Student: The target is a GGDEF domain-containing protein from Holdemanella.

Target sequence: MTGISNRRSREKMIERVLNNKVSGMMCLVDCDKFKSINDTYGYMAVDEVIVAIAHTLQKSCRDKDVAMRLGGDEFALFIPGVTERKCANAFFKRLFENLKQIQIESIKDHPIIMSLGLAFMMEKKN

Starting minibinder: MKIDEKEFKLEDVTALLFIHPGKGIFILVLKENGKYFLILAKGNEFVFEEAESEEEVEKKIKEFLQ

Co-folded model of the target and the binder:
Amino acid sequence: MTGISNRRSREKMIERVLNNKVSGMMCLVDCDKFKSINDTYGYMAVDEVIVAIAHTLQKSCRDKDVAMRLGGDEFALFIPGVTERKCANAFFKRLFENLKQIQIESIKDHPIIMSLGLAFMMEKKN
Amino acid sequence: MKIDEKEFKLEDVTALLFIHPGKGIFILVLKENGKYFLILAKGNEFVFEEAESEEEVEKKIKEFLQ
């Protein structure tokens, strides 16, 4: 039921961000540091990690937040209303709470490492 | 910069997210304007730190994880 509504809401929010109609934090997640996981545990383990991260990112988003997969191992998030670093603490706390729940048996002794690019977007009037 | 014996390069206005679910460790290091902001978590501990260099970041992480 909510899947269609979330997709429409996501597309509308992306348009508003691109047209400078909403303030918030854009976060680009890059899972480019999974070579060691692939070398140690194989591609299927890497795929499990990417799926787990995708679910965790989505679970950490509230109704107005947007999470989308850009392709491959990259994700984009937009968190409306978060216009500076201090305001992002609530989101990262939610993300941490959800990351603690990840259970991937095949790599339980291996860290997961990601790069995040952050940009704080301000609505332009006129 | 080394975290858990692994080396990383951190660009300005980027964050490194290090997660070890088996050890219950969550580390975020954000570099902004030559300064570093850290979120360090293990178990029920949750700490915000600041640092002025990668050496200080490494030291704070090492001390936190001990």
């Amino acid at each position: 039921m909510t899947g269609i509504s979330n997709r429409r809401s996501r597309e509308k929010m992306i348009e508003r961000v691109l047209n400078n109609k909403v303030s918030g934090m854009m976060c680009l997640v890059d899972c480019d540091k999974f070579k060691s996981i692939n070398d140690t545990y194989g591609y299927m383990a890497v795929d499990e990690v990417i799926v787990a991260i995708a679910h965790t990112l989505q679970k950490s988003c509230r109704d107005k937040d947007v999470a989308m997969r850009l392709g491959g191992d990259e994700f984009a998030l937009f968190i409306p209303g978060v216009t500076e670093r201090k305001c992002a603490n609530a989101f990262f706390k939610r993300l941490f709470e959800n990351l603690k729940q990840i259970q991937i048996e095949s790599i339980k002794d291996h860290p997961i490492i990601m790069s995040l690019g952050l940009a704080f977007m301000m609505e332009k009037k006129n | 910069m080394k975290i858990d014996e692994k080396e990383f390069k951190l660009e300005d206005v980027t964050a490194l997210l290090f997660i070890h679910p088996g050890k219950g460790i969550f580390i975020l290091v954000l570099k902004e304007n030559g300064k570093y902001f850290l979120i360090l978590a293990k178990g029920n501990e949750f700490v915000f730190e600041e640092a002025e260099s990668e050496e200080e970041v490494e030291k704070k992480i090492k001390e936190f994880l001990q």

Tutor: The structures and binding effects here are all computed rather than measured, however believable they seem.

Student: The first design pairs Val13→His with Leu16→Ile. On binder strand 3, Val13 grazes target Gly117 and Leu118, while Leu16 rests against target Ile113. What happens?

Tutor: Predicted affinity is higher, so this becomes the template for further mutations. His13 forms a backbone hydrogen bond with target Leu118, while Ile16 makes only light contacts. Longer strand pairing may help, but neither mutation is tested alone.

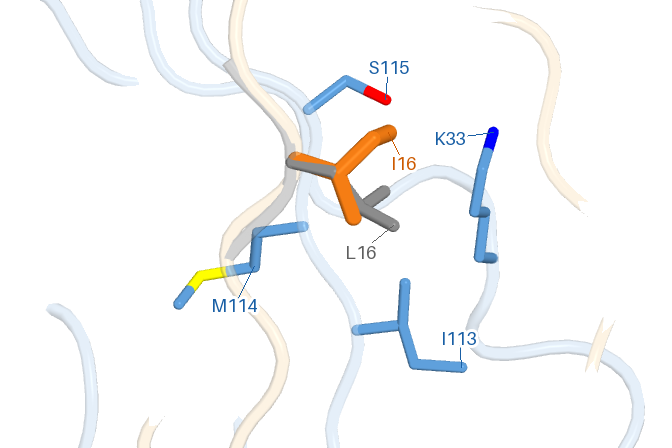
Leu16→Ile near target Ile113, Met114 and Ser115, with the old side chain gray, the new one orange and target residues blue. Only one of the repeated predictions is pictured each time, with dashes for its possible hydrogen bonds; the description keeps to bonds found in a majority of the models.

Student: What about Leu17→Lys? Leu17 pairs backbones with target Met114 and nestles among its Phe96, Leu99, Met114 and Leu116.

Tutor: Predicted affinity is far lower, and no reliable binding arrangement emerges. Burying a charge among those hydrophobic residues is probably too costly.

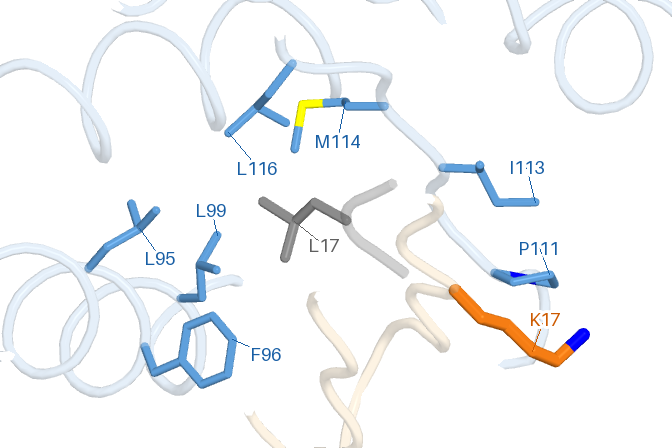
Leu17→Lys, overlaid on the template's pose, near target Phe96, Leu99 and Met114.

Student: And Thr14→Ser with Phe26→Trp? Thr14 brushes target Leu116 and Gly117; Phe26, on strand 4, lies against target Phe96, Leu99 and Lys100.

Tutor: The pair gives lower predicted affinity. Both keep their partners, but binder Leu17, Ile39 and Gly43 lose contacts. The larger ring may displace its neighbors, though this design cannot separate the mutations.

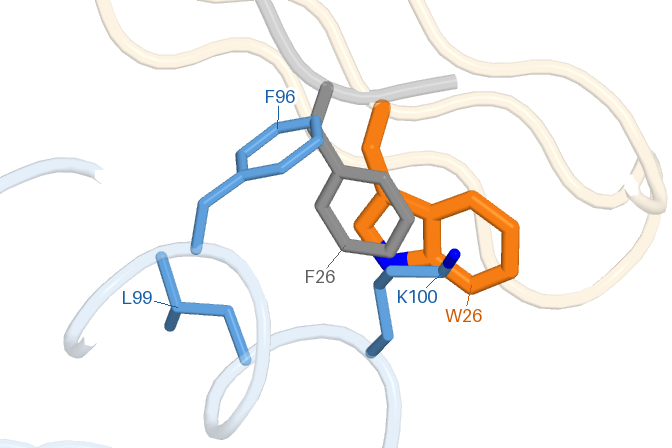
Phe26→Trp beside target Phe96, Leu99 and Lys100.

Student: Ile19 touches target Leu99 and Ile112, pairing backbones with the latter. How does Ile19→Lys fare?

Tutor: Predicted affinity is much lower, with no dependable model of the complex. This hydrophobic site likely offers nothing to offset lysine's charge.

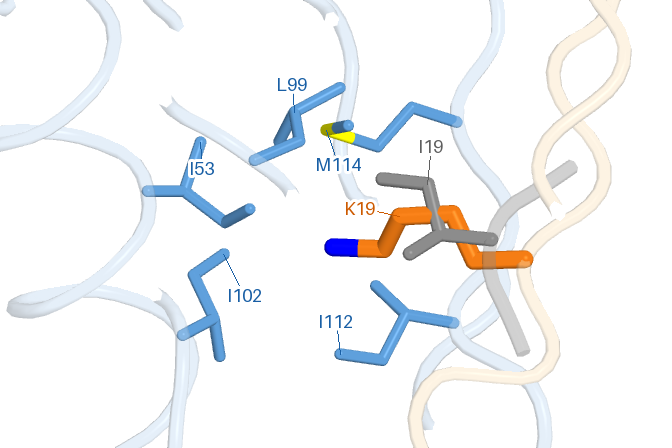
Ile19→Lys, overlaid on the template's pose, near target Leu99, Ile102 and Ile112.

Student: Back at Leu17, in the hydrophobic patch around target Met114, what does Leu17→Tyr do?

Tutor: It leaves predicted affinity far lower, and the binder's placement is uncertain. The rigid ring may not fit, and its hydroxyl, like lysine's amine, would be awkward to bury.

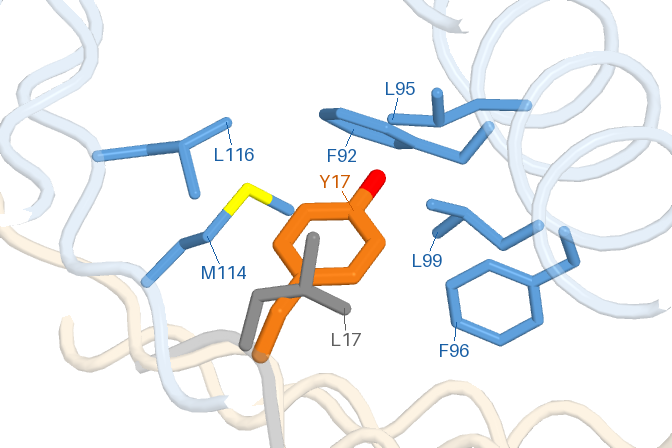
Leu17→Tyr among target Phe96, Leu99, Met114 and Leu116.

Student: Phe37, on strand 5, leans against target Arg85. What about Phe37→Asp?

Tutor: Predicted affinity is lower. Asp37 makes a salt bridge with that arginine, while binder Gly43 loses its hydrogen bond to target Lys100. A charge pair competing with water may be worth less than the ring's broad contact.

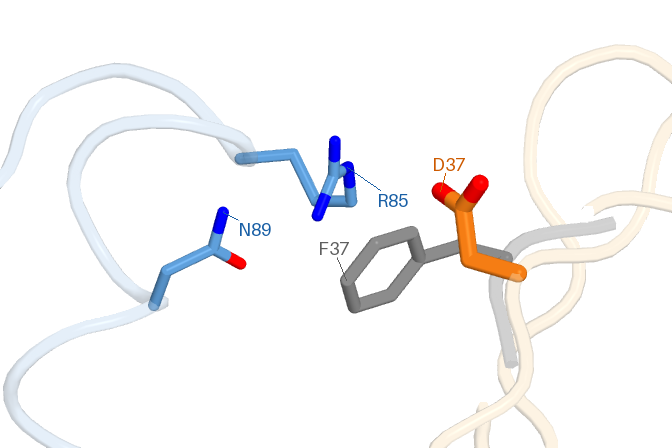
Phe37→Asp near target Arg85 and Asn89.

Student: Ala15 hydrogen-bonds to target Leu116 through the backbone. What follows from Ala15→Trp?

Tutor: Much lower predicted affinity. Trp15 reaches target Arg85, Phe92, Leu116 and Leu118, but binder His13 and Leu30 lose their hold on Leu118. The bulk probably wedges that end of the interface open.

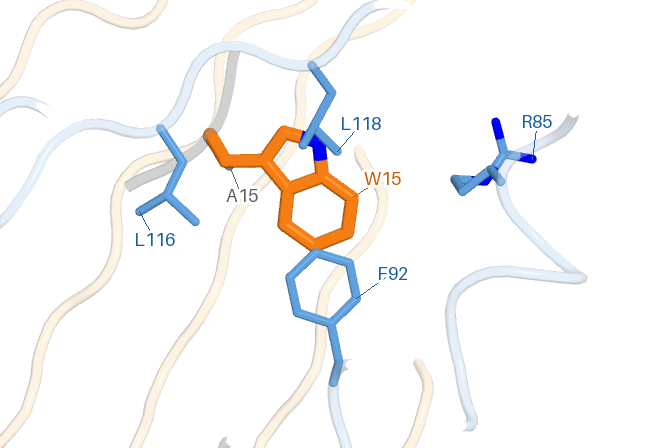
Ala15→Trp among target Arg85, Phe92, Leu116 and Leu118.

Student: What about Thr14→Ser alone, where threonine skims target Leu116 and Gly117?

Tutor: Predicted affinity is essentially unchanged, and the template keeps threonine. Ser14 still brushes target Leu116, so the missing methyl seems unimportant. That points to Phe26→Trp as the likely cause of the earlier pair's loss.

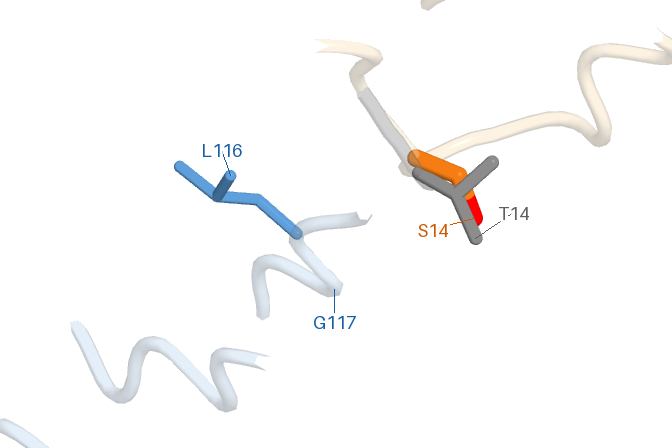
Thr14→Ser beside target Leu116 and Gly117.

Student: How about Ile19→Trp, at the position touching target Leu99 and Ile112?

Tutor: Here predicted affinity is higher, and Trp19 joins the template. It keeps the backbone bond and both partners, adding target Ile102 and Ile104. This site apparently has room for more hydrophobic surface, outweighing a few contacts lost elsewhere.

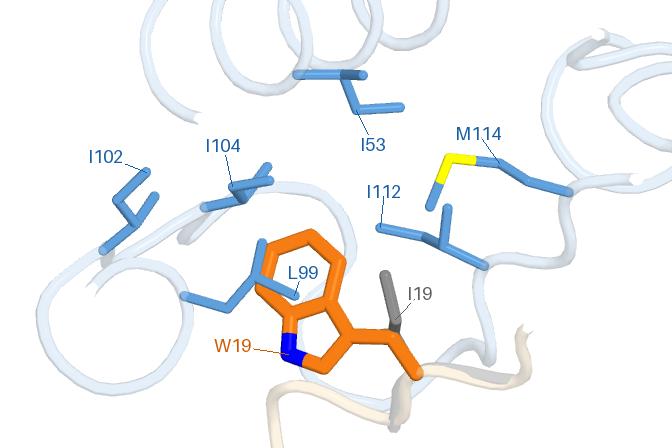
Ile19→Trp among target Leu99, Ile102, Ile104 and Ile112.

Student: Pro21, in the loop after strand 3, now touches target Ile112. What does Pro21→Leu bring?

Tutor: Predicted affinity ends up far lower. Leu21 meets target Ile104 and Ile107 and bonds to the backbone of target His110, but binder Trp19 loses target Ile104, and Leu17 and Phe26 also shed contacts. Leucine may compete with tryptophan for space.

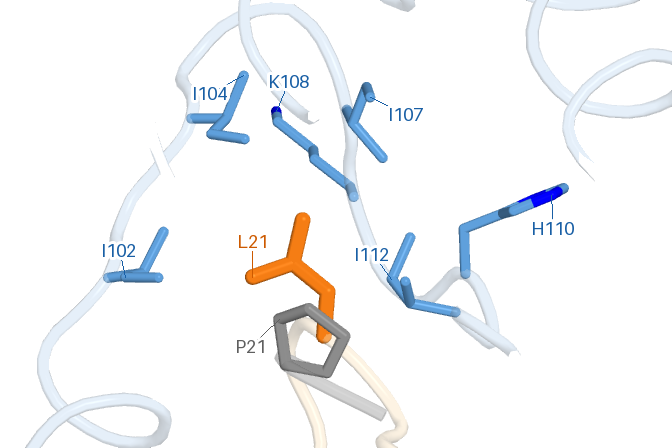
Pro21→Leu near target Ile104, Ile107, His110 and Ile112.

Student: Lys42, on strand 5, only grazes target Phe96. And Lys42→Pro?

Tutor: That design has lower predicted affinity. Pro42 makes no lasting contact, and the binder's hydrophobic contacts reshuffle. They give no clear explanation, though proline may distort the strand.

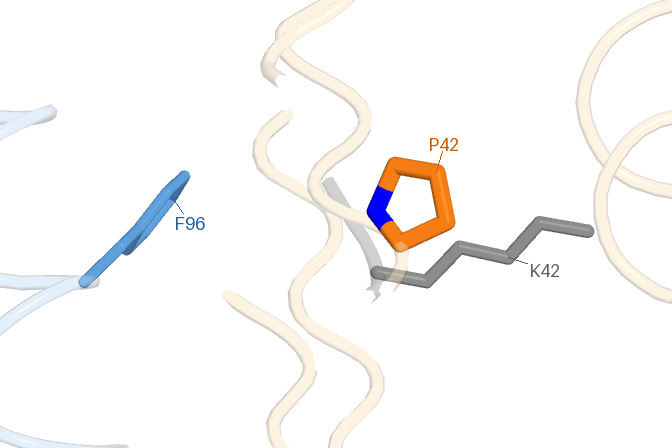
Lys42→Pro near target Phe96.

Student: What about Ala15→Leu, where alanine pairs backbones with target Leu116?

Tutor: Predicted affinity is again much lower. Leu15 keeps that bond and touches target Phe92, Leu116 and Leu118, but binder Lys6, Leu17 and Trp19 each lose a contact. Taken with the tryptophan result, this suggests a position with little room.

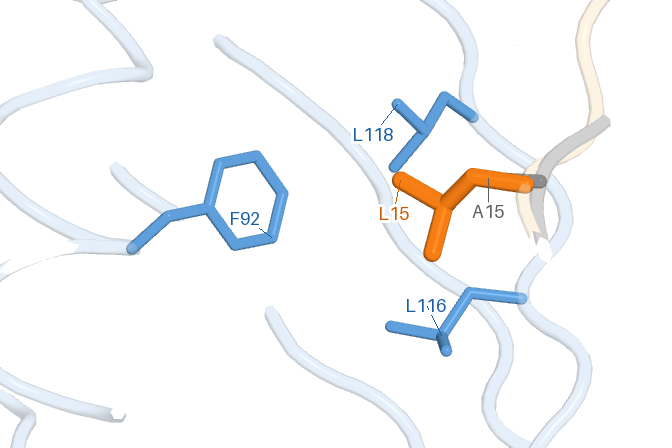
Ala15→Leu among target Phe92, Leu116 and Leu118.

Student: Returning to Pro21 and its contact with target Ile112, how does Pro21→Ala do?

Tutor: Higher predicted affinity makes this the new template. Ala21 touches target Ile107, and binder His20 bonds to the backbone of target Lys108. Trp19 shifts from target Ile104 toward Phe96 and Lys100. Alanine plausibly relaxes the loop without leucine's crowding.

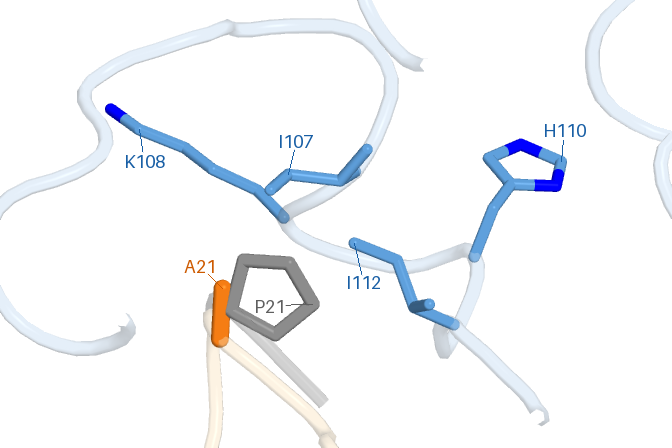
Pro21→Ala near target Ile107, Lys108 and Ile112.

Student: Ile16 now sits against target Ser115. What happens with Ile16→Pro?

Tutor: Predicted affinity is far lower, and no trustworthy bound structure appears. Proline lacks a backbone NH and probably kinks the very strand that pairs with the target.

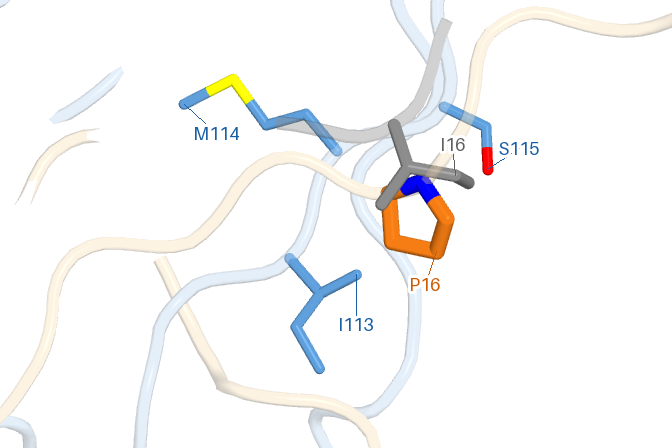
Ile16→Pro, overlaid on the template's pose, beside target Ile113, Met114 and Ser115.

Student: And Trp19→Val with Ala21→Leu? Trp19 contacts target Phe96, Leu99, Lys100 and Ile112, while Ala21 touches target Ile107.

Tutor: Together they give much lower predicted affinity. Val19 retains only the backbone bond, and Leu21 moves in beside target Ile102 and Ile112. Leucine apparently cannot replace the lost ring, though either mutation could contribute to the loss.

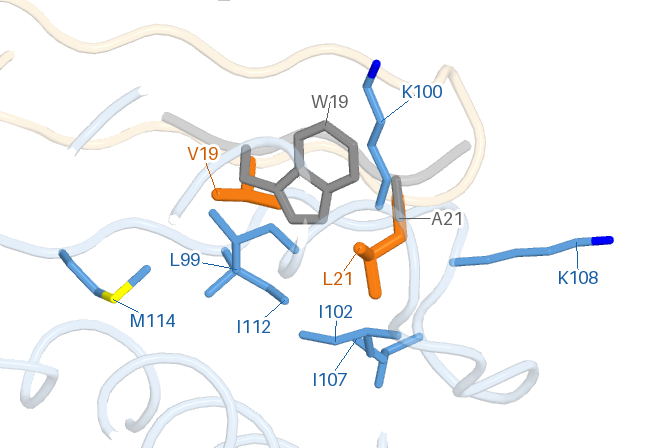
Trp19→Val and Ala21→Leu near target Leu99, Ile102, Ile107 and Ile112.

Student: Phe46, on strand 6, covers target Phe92, Lys93 and Phe96. What about Phe46→Trp?

Tutor: Predicted affinity stays about level, so phenylalanine remains. Trp46 has the same partners, while binder Gly43 loses its bond to target Lys100. Either ring seems to cover this stretch of helix adequately.

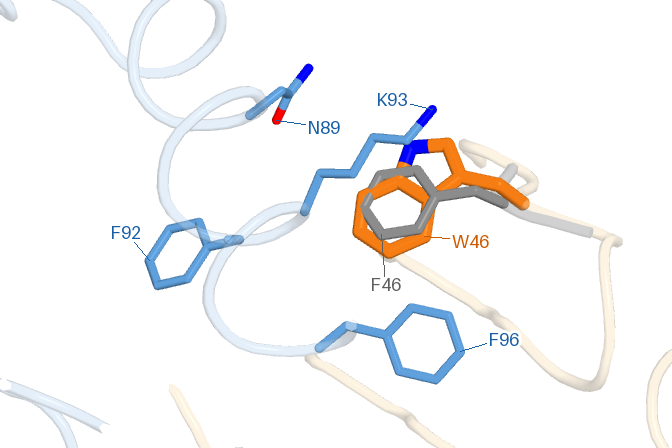
Phe46→Trp against target Phe92, Lys93 and Phe96.

Student: Leu28 on strand 4 and Ile39 on strand 5 both touch target Phe92. How does Leu28→Phe with Ile39→Thr fare?

Tutor: Predicted affinity is far lower. Phe28 adds target Leu116, but Thr39 has no steady contact, and binder His20, Leu30 and Phe46 each lose one. Crowding at 28, reduced hydrophobic surface at 39, or both could be responsible.

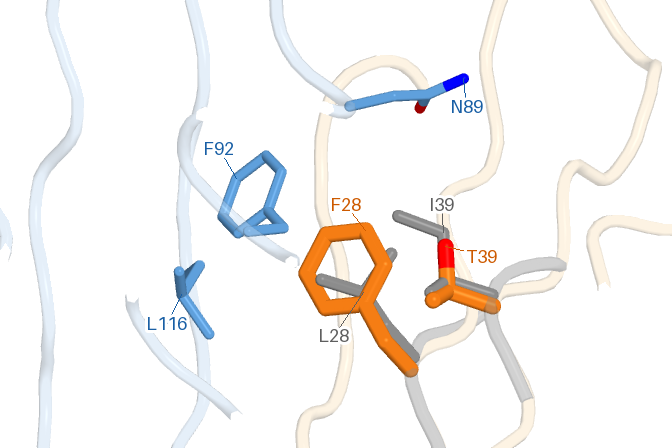
Leu28→Phe and Ile39→Thr near target Asn89, Phe92 and Leu116.

Student: Which design comes out best overall?

Tutor: The template carrying Val13→His, Leu16→Ile, Ile19→Trp and Pro21→Ala. Its predicted affinity is far higher than the starting design's, and its interface is modelled with confidence.

Final sequence: MKIDEKEFKLEDHTAILFWHAGKGIFILVLKENGKYFLILAKGNEFVFEEAESEEEVEKKIKEFLQ

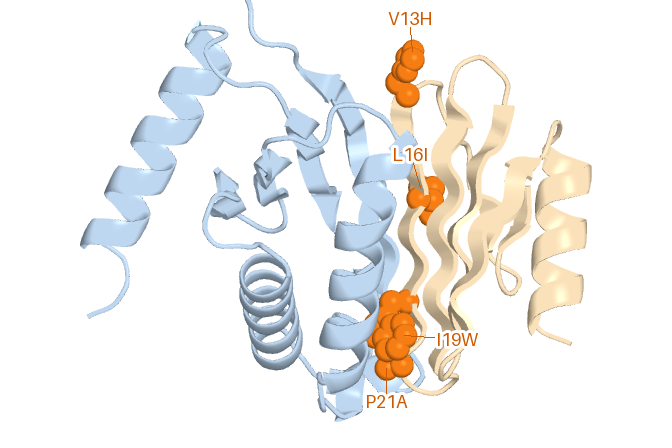
The final complex, with the target pale blue, the binder pale orange and side chains that differ from the start as orange spheres.

Student: So what does this target want from a binder?

Tutor: The predictions favor an unbroken strand whose positions 13, 15, 17 and 19 pair backbones with target Leu118, Leu116, Met114 and Ile112. Side-chain size matters along it: small alanine at 15, leucine at 17, large hydrophobic tryptophan at 19, then alanine in the loop at 21.

The neighboring binder strands cover the target's helix. Phe26 meets target Phe96 and Leu99, Leu28 and Ile39 meet target Phe92, and Phe37 lies against target Arg85. Binder position 46 accepts phenylalanine or tryptophan, and 14 takes threonine or serine.

The predictions disfavor lysine at 17 or 19, tyrosine at 17, bulk at 15 or 21, aspartate at 37, proline at 16 or 42, and probably tryptophan at 26. Extra contacts appear to pay off only where the target has room for them.